Antibody Fv variants against the chaperone NapD

The target was the chaperone NapD from Hahella, possibly a single domain of it.

Target sequence: MEQDEHIVSFLIQCAPQRVTFLSQQLHQPPTQEVTHSEHVGKIVVVMATTCRETVSNFLNDTPHLAGVYSVNLIYHHCERASELDRNMS

Starting Fv, numbered sequentially along each chain: VH: EVQLVESGGGLVQPGGSLRLSCAASGFTFSRSTMHWVRQAPGQGLEWVAYINVPYGATSYADSVKGRFTISADTSKNTAYLQMNSLRAEDTAVYYCAREPDGGGDPNPSLGLAYWGQGTLVTVSS VL: DIQMTQSPSSLSASVGDRVTITCRASQSIGNYLAWYQQKPGKAPKLLIYSATTLQSGVPSRFSGSRSGTDFTLTISSLQPEDFATYYCQQEGSSTYTFTFGQGTKVEIK

Here is the predicted structure of the unmutated complex.
Amino acid sequence: MEQDEHIVSFLIQCAPQRVTFLSQQLHQPPTQEVTHSEHVGKIVVVMATTCRETVSNFLNDTPHLAGVYSVNLIYHHCERASELDRNMS
Amino acid sequence: EVQLVESGGGLVQPGGSLRLSCAASGFTFSRSTMHWVRQAPGQGLEWVAYINVPYGATSYADSVKGRFTISADTSKNTAYLQMNSLRAEDTAVYYCAREPDGGGDPNPSLGLAYWGQGTLVTVSS
Amino acid sequence: DIQMTQSPSSLSASVGDRVTITCRASQSIGNYLAWYQQKPGKAPKLLIYSATTLQSGVPSRFSGSRSGTDFTLTISSLQPEDFATYYCQQEGSSTYTFTFGQGTKVEIK
Repeated sequence: MEQDEHIVSFLIQCAPQRVTFLSQQLHQPPTQEVTHSEHVGKIVVVMATTCRETVSNFLNDTPHLAGVYSVNLIYHHCERASELDRNMS
Repeated sequence: EVQLVESGGGLVQPGGSLRLSCAASGFTFSRSTMHWVRQAPGQGLEWVAYINVPYGATSYADSVKGRFTISADTSKNTAYLQMNSLRAEDTAVYYCAREPDGGGDPNPSLGLAYWGQGTLVTVSS
Repeated sequence: DIQMTQSPSSLSASVGDRVTITCRASQSIGNYLAWYQQKPGKAPKLLIYSATTLQSGVPSRFSGSRSGTDFTLTISSLQPEDFATYYCQQEGSSTYTFTFGQGTKVEIK
């Protein structure tokens, strides 16, 4: 019954002129936060999900969006509900 | 070979509903951005909507917001346009179109390089 | 929505003529503009994307240029198969919409 929660951050490098458009496309559930720098063509996406496939699908699919140069995982924390309860004791 | 086949057009009364389908093949549908574009008889092209299939991001022209819904079913490689509260001015040939895969390209193509042959929707009493 | 104003709405020309069609965006869209050709009863065909880049398989007599928010499609020497209607389209800049111009019909003189 316990689920792992994945909290992940991705760095997307892309054409600077695509940053605003791509940020809108990527700001969809389960994405929690999108931060971007238009001048340097970078987007940071933070998501939280209980589905590991969502993380791998993001890595596999996002490089194929027009204007994306690369997608890199820059932070991945996997936490179980039981581990969260132990931290509170 | 990329193919897009629209279906579901027909005659409908004002206030009615239709659902258009765009069956896709020859490319990875689950990574695509799909568009609907319409053309009223004797008129120019009007962009209607897009869906970014992998992430579900959508956008609509002001003329159809609140009445039309674009969606996609990756298990069927099909995009849909649900059209509600139809009006006479919605009469048009409806095309589906696809952006090419532009990943990794420093000068990405956003043009609609692939089009279906269209399906006619007629809204008339 | 971003408005795309295309001119002229129609023109008459002879084979061999240089033809120029313009499109103006109501606000900055960068290079995100495409040009299409459409013949009666057919789906549109992409000619130019990113303002200046020729789509694969399109003859080199077609070219695109940009000056600020003004965009131009040029046909250097009109051929019989070029009599058609031409559209510009902005490609999802800051408004996340893909607005077309109203079209330019190129007719035989």

All structures and binding outcomes here were computed, and none was measured in an experiment.

Step 1. Heavy-chain Ala57Phe and Asp101Glu were combined with light-chain Gly92Leu. Ala57 had rested against target Gln25 and Gln28, while Asp101 grazed target His64 and Gly92 grazed target Phe21. Carrying these mutations, the binder was predicted to bind worse than the starting design, which remained the incumbent. No reliable pose emerged. All three side chains grew, so crowding was plausible, but no single mutation could be blamed.

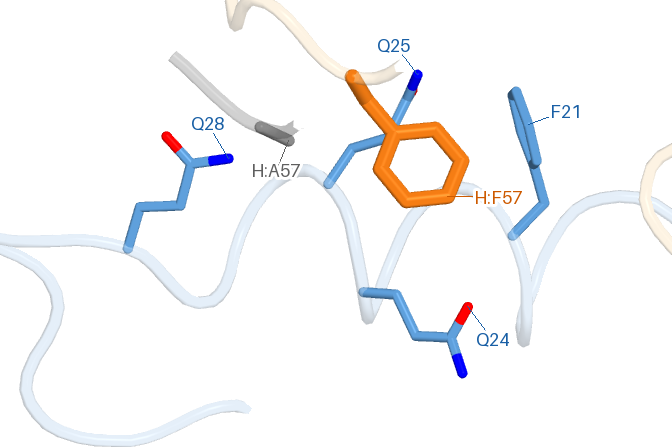
Heavy-chain Ala57Phe near target Phe21, Gln24, Gln25 and Gln28, with the old side chain gray, the new one orange and target residues blue. In every panel, a dashed line is a polar contact in that particular model; the text follows the consensus of the predictions, so the two can differ.

Step 2. Heavy-chain Asp105Leu replaced a CDR-H3 residue that only brushed target Tyr69. The variant probably bound less strongly, according to the prediction, and was dropped. Its placement was uncertain. So faint a contact did not explain the loss, though the aspartate may have supported the loop's shape or suited its exposure to water.

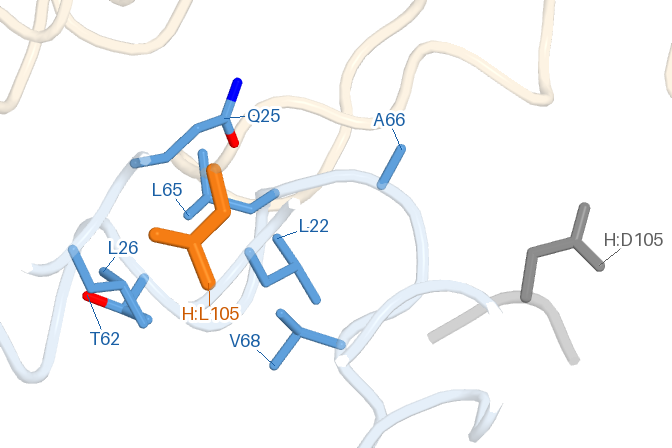
Heavy-chain Asp105Leu laid onto the earlier pose, with target Leu22, Gln25, Leu26, Thr62 and Leu65.

Step 3. The mutations were heavy-chain Tyr55Lys, Ala57Met and Pro106Tyr. Tyr55 had lain against target Leu26, Phe58, Thr62 and Leu65 and hydrogen-bonded to Thr62. Ala57 had met target Gln25 and Gln28, and Pro106 target Tyr69. In summary, the set was a predicted setback and was discarded. The complex could not be modelled with confidence. Putting a charge in place of a ring on a hydrophobic patch was a likely cost, although it was not tested alone.

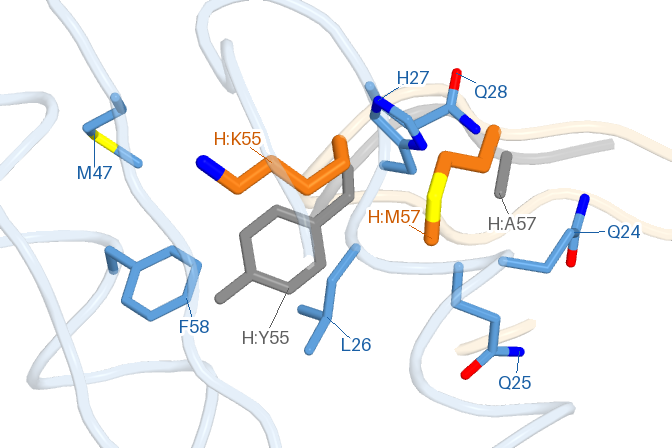
Heavy-chain Tyr55Lys and Ala57Met laid onto the earlier pose, with target Gln25, Leu26, Gln28 and Phe58.

Step 4. Heavy-chain Ala57Ser and Leu110Val came with light-chain Thr52Ser. Ala57 had touched target Gln25 and Gln28, Leu110 had packed against target Arg18 and Ala66, and Thr52 had no consistent contact. The computed consequence was weakened binding, and the incumbent stayed. No dependable pose was found. Valine may have been too short to replace leucine, but the other mutations could also have contributed.

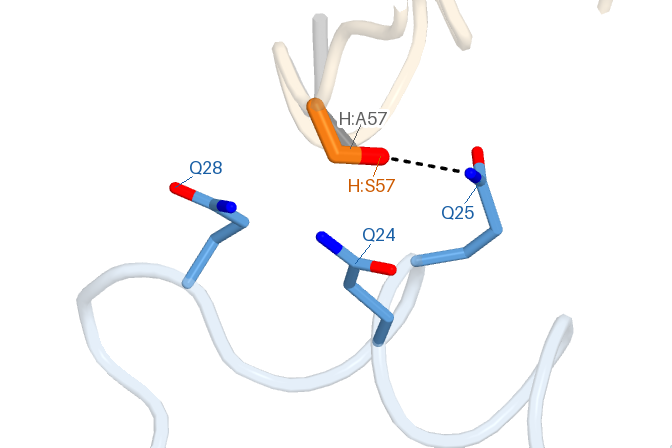
Heavy-chain Ala57Ser beside target Gln24, Gln25 and Gln28.

Step 5. Light-chain Tyr32Ala removed a CDR-L1 ring that had leaned on target Gln17 and Arg18. Carrying it, the binder was predicted to bind far better and became the incumbent. Ala32 touched only Gln17. In the heavy chain, Pro100 gained contact with target Ala66, and Asp101 packed against and hydrogen-bonded to target His64, while Gly104 lost its backbone bond to target Val68. Removing the bulky ring apparently let CDR-H3 settle differently against the target.

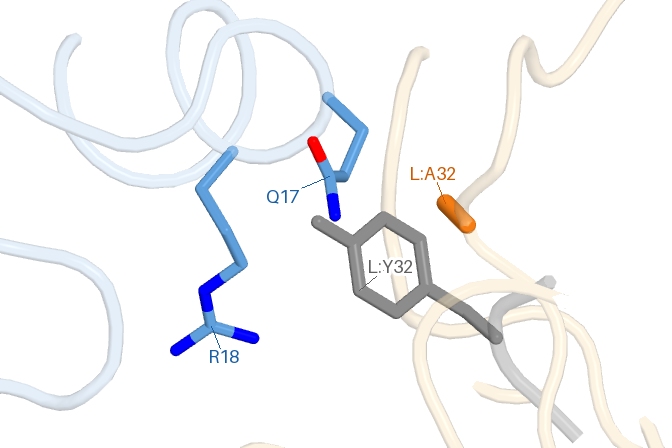
Light-chain Tyr32Ala beside target Gln17 and Arg18.

Step 6. Heavy-chain Asp105Trp joined light-chain Ser50Asp and Ser94His. Asp105 had skimmed target Val68 and Tyr69, Ser50 had hydrogen-bonded to target Gln17, and Ser94 had grazed target Thr20. By prediction, this variant probably bound much less strongly, and it was set aside. Its pose was unresolved. A second hydrophobic replacement of Asp105 echoed step 2, though disturbing the bond to Gln17 was another possible cause.

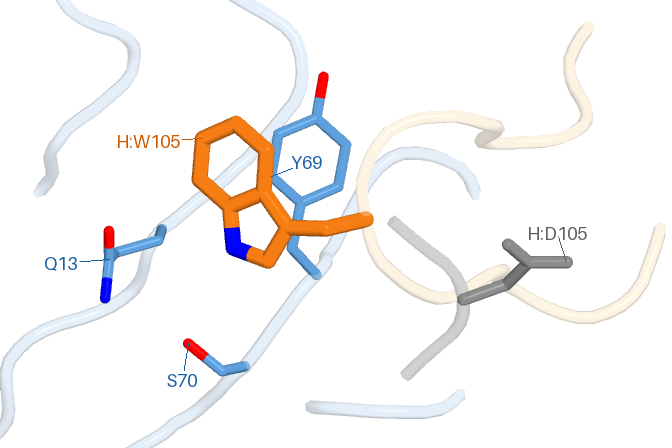
Heavy-chain Asp105Trp laid onto the earlier pose, with target Gln13, Tyr69 and Ser70.

Step 7. Heavy-chain Gly102Trp added a large ring to a CDR-H3 residue whose backbone had hydrogen-bonded to that of target His64. The computed result, in summary, was a large setback, and the incumbent stood. The variant had no trustworthy pose. With these neighbours, the loop perhaps could not accommodate the ring or the loss of glycine's flexibility.

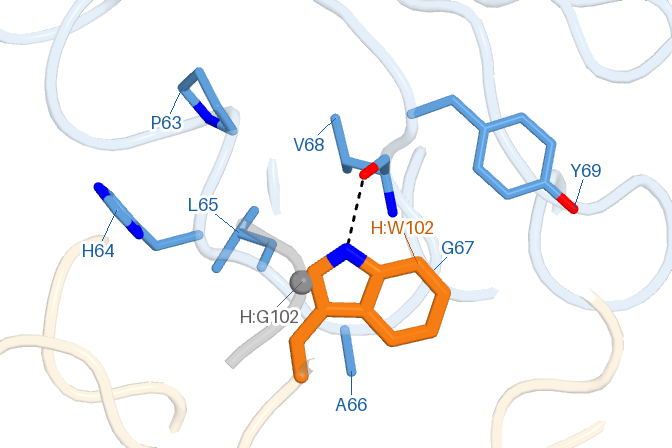
Heavy-chain Gly102Trp beside the target stretch from Pro63 to Tyr69.

Step 8. Light-chain Glu91Lys reversed a CDR-L3 charge in marginal contact with target Arg18. The predicted consequence was greatly weakened binding, so the mutation was not kept. No convincing complex emerged. Charges act beyond direct contact, and lysine probably repelled the arginine that glutamate had complemented.

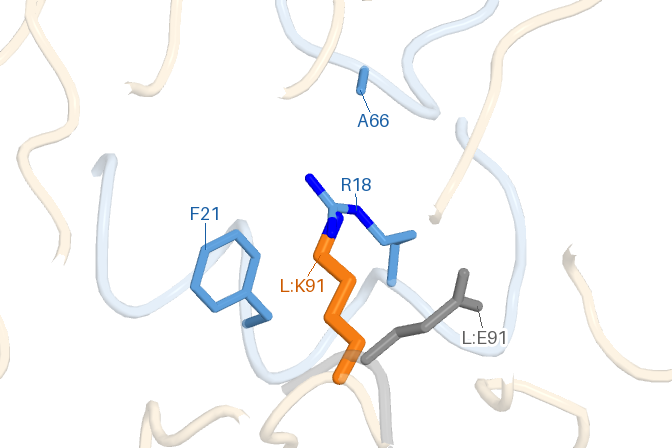
Light-chain Glu91Lys laid onto the earlier pose, with target Arg18, Phe21 and Ala66.

Step 9. The light-chain reversion Ala32Tyr was combined with light-chain Gly92Thr and Ser93Ala. Ala32 had packed against target Gln17, Gly92 had brushed target Phe21, and Ser93 had brushed target Thr20 and Phe21. Carrying these, the binder was predicted to bind far worse, and the incumbent remained. Tyr32 touched Gln17 and hydrogen-bonded to its backbone, Thr92 grazed it, and Ala93 made no lasting contact. Heavy-chain Gly104 regained target Val68, while the heavy-chain Pro100 and Asp101 contacts from step 5 vanished. This reversal implicated the tyrosine, despite its added hydrogen bond and without clearing the other mutations.

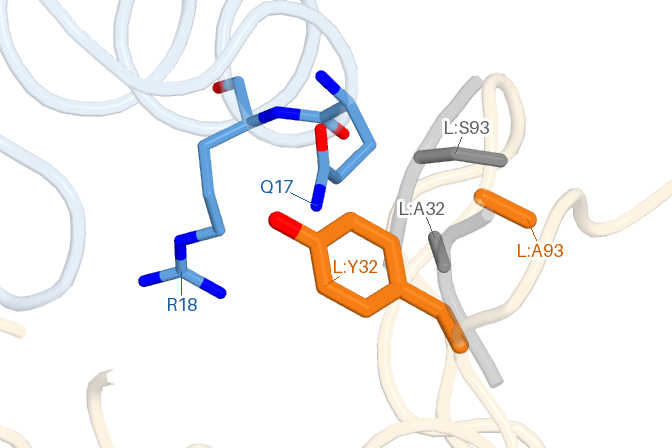
Light-chain Ala32Tyr and Ser93Ala, with target Gln17 and Arg18.

Step 10. Heavy-chain Arg31Gln and Ala57His accompanied light-chain Gly92Tyr. Arg31 had formed a salt bridge with target Asp61 and a hydrogen bond with target His64, packing against both. Ala57 had met target Gln25 and Gln28, and Gly92 had grazed target Phe21. The variant probably bound far less strongly, as computed, and was dropped. It could not be placed reliably. Glutamine cannot form the salt bridge, but the two added rings might also have caused crowding.

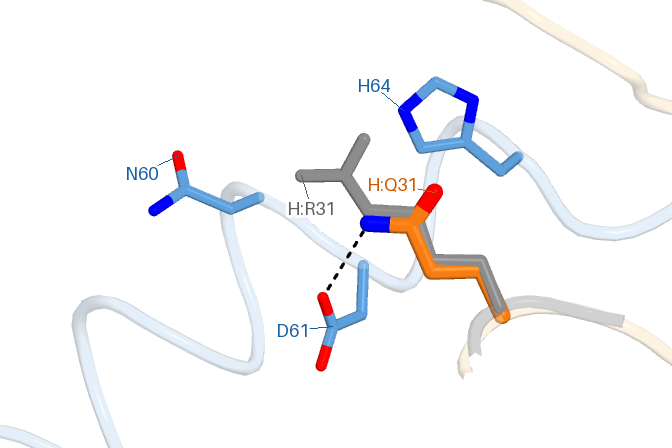
Heavy-chain Arg31Gln beside target Asn60, Asp61 and His64.

Step 11. The mutations were heavy-chain Tyr55Gly, Glu99Asn and Leu110Lys. Tyr55 had covered target Leu26, Gln28, Phe58 and Leu65 and hydrogen-bonded to target Thr62. Glu99 had formed a salt bridge with target Arg18, and Leu110 had touched that arginine and target Ala66. In summary, this was a severe predicted setback, leaving the incumbent unchanged. The pose was again uncertain. Losing the ring, losing the acid or adding a positive charge beside Arg18 could each have been responsible.

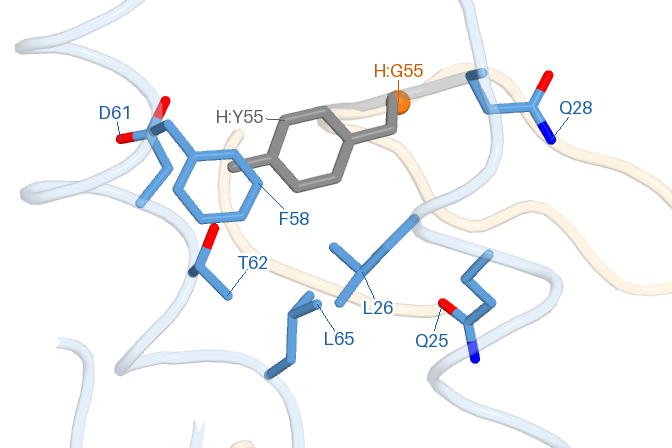
Heavy-chain Tyr55Gly laid onto the earlier pose, with target Leu26, Gln28, Phe58, Thr62 and Leu65.

Step 12. Heavy-chain Leu110Ile came with light-chain Ser94Asp and Tyr96His. Leu110 had lain against target Arg18 and Ala66, Ser94 had skimmed target Thr20, and Tyr96 had packed against target Thr20, Phe21 and Gln24. The modelled consequence was strengthened binding, and all three were carried forward. Ile110 met Arg18 and target Gly67, while Asp94 and His96 had no persistent contact. Heavy-chain Tyr50 gained packing and a hydrogen bond with target Gln25, and light-chain Thr95 reached Thr20. Heavy-chain Ala57 lost target Gln28, and heavy-chain Gly104 lost a backbone bond to target Pro63. The Fv seemed to have reseated on the helix, though no mutation could be credited individually.

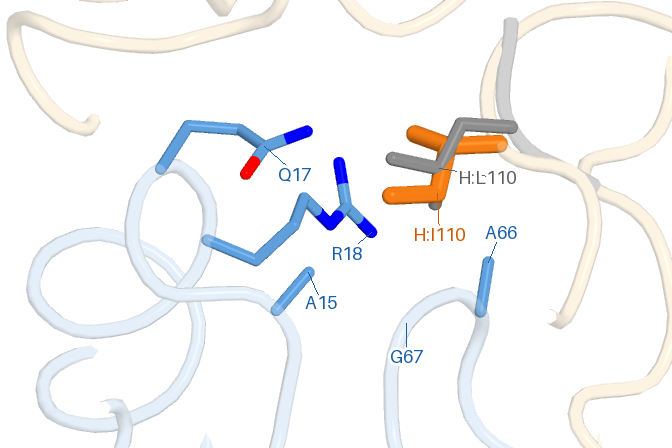
Heavy-chain Leu110Ile with target Ala15, Gln17, Arg18, Ala66 and Gly67.

Step 13. Heavy-chain Asp101Val and Gly102Trp were combined with light-chain Gly30Thr. Asp101 had packed against and hydrogen-bonded to target His64, Gly102 had bonded to the His64 backbone, and Gly30 had no regular contact. Carrying these, the binder was predicted to bind better and became the incumbent. Val101 still touched His64. Trp102 kept the backbone bond, added another hydrogen bond to His64, and spread over it and target Ala66, Gly67, Val68 and Tyr69. Thr30 brushed target Gln17 and His39. In the heavy chain, Ala57 regained target Gln28, while Arg31, Tyr55 and Pro100 lost some packing. The broad tryptophan contact plausibly helped, but given step 7, any benefit seemed to depend on the accompanying mutations or those of step 12.

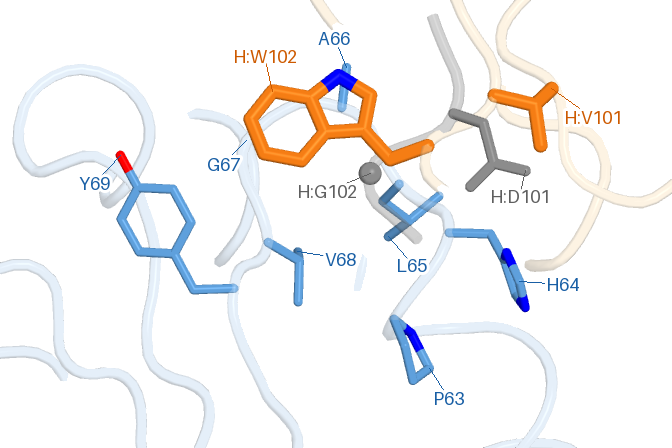
Heavy-chain Gly102Trp and Asp101Val beside the target stretch from Pro63 to Tyr69.

Step 14. Heavy-chain Tyr50Thr shortened a CDR-H2 residue that had packed against target Phe21 and Gln25 and hydrogen-bonded to target Gln24 and Gln25. The variant probably bound about as strongly, by prediction, and the incumbent was retained. Thr50 only grazed Phe21. Light-chain His96 gained target Thr20, and heavy-chain Glu99 lost target Ala66. The tyrosine's bonds may have added little because water can satisfy exposed glutamines equally well.

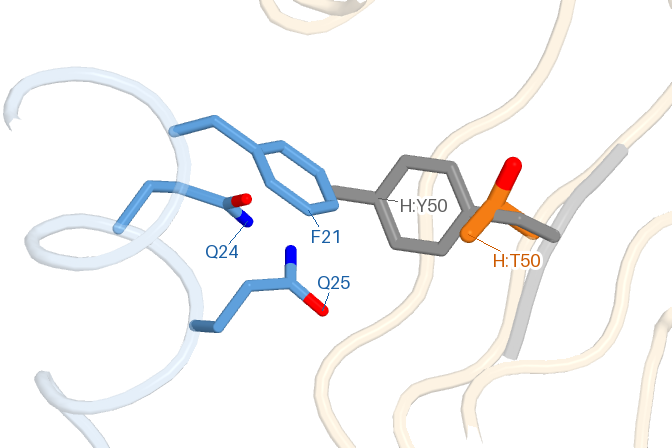
Heavy-chain Tyr50Thr beside target Phe21, Gln24 and Gln25.

Step 15. Heavy-chain Ala57Leu enlarged the side chain resting on target Gln25 and Gln28. In summary, it was a large predicted setback and was not kept. Leu57 touched the same glutamines, but heavy-chain Tyr50 lost its packing on Gln25 and heavy-chain Tyr55 lost target Phe58. Heavy-chain Trp102 gained target Leu65 and light-chain His96 gained Gln25, evidently without compensating. The extra bulk may have pushed CDR-H2 out of position.

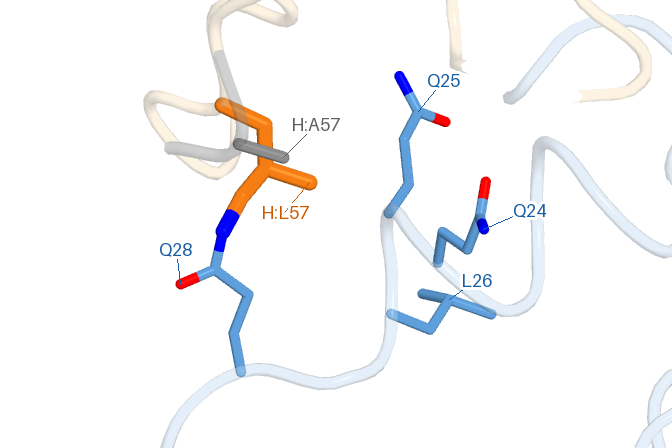
Heavy-chain Ala57Leu beside target Gln24, Gln25, Leu26 and Gln28.

The best design was that of step 13, with a confidently modelled interface and far better predicted binding than the start. It carried heavy-chain Asp101Val, Gly102Trp and Leu110Ile, and light-chain Gly30Thr, Tyr32Ala, Ser94Asp and Tyr96His.

Final sequence: VH: EVQLVESGGGLVQPGGSLRLSCAASGFTFSRSTMHWVRQAPGQGLEWVAYINVPYGATSYADSVKGRFTISADTSKNTAYLQMNSLRAEDTAVYYCAREPVWGGDPNPSIGLAYWGQGTLVTVSS VL: DIQMTQSPSSLSASVGDRVTITCRASQSITNALAWYQQKPGKAPKLLIYSATTLQSGVPSRFSGSRSGTDFTLTISSLQPEDFATYYCQQEGSDTHTFTFGQGTKVEIK

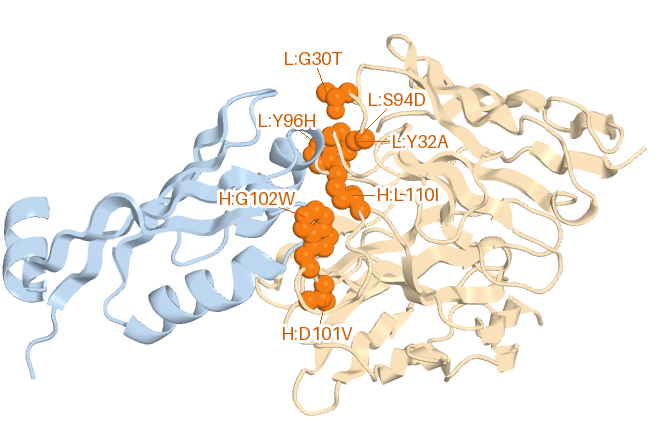
The final complex, with the target pale blue, the binder pale orange and side chains that differ from the start as orange spheres.

The predictions favored a small residue at light-chain 32, facing target Gln17, and acids near target Arg18 at light-chain 91 and probably heavy-chain 99. Along target His64 to Tyr69, they favored heavy-chain Trp102, but only alongside the other late mutations, including heavy-chain Val101 and Ile110. The best design also kept heavy-chain Arg31 paired with target Asp61 and heavy-chain Tyr55 on target Leu26, Phe58 and Thr62, although neither was tested alone. Alanine suited heavy-chain 57, whereas the tyrosine at heavy-chain 50 appeared dispensable. The predictions disfavored positive charge beside target Arg18, bulk at light-chain 32 or heavy-chain 57, and hydrophobic replacements for heavy-chain Asp105.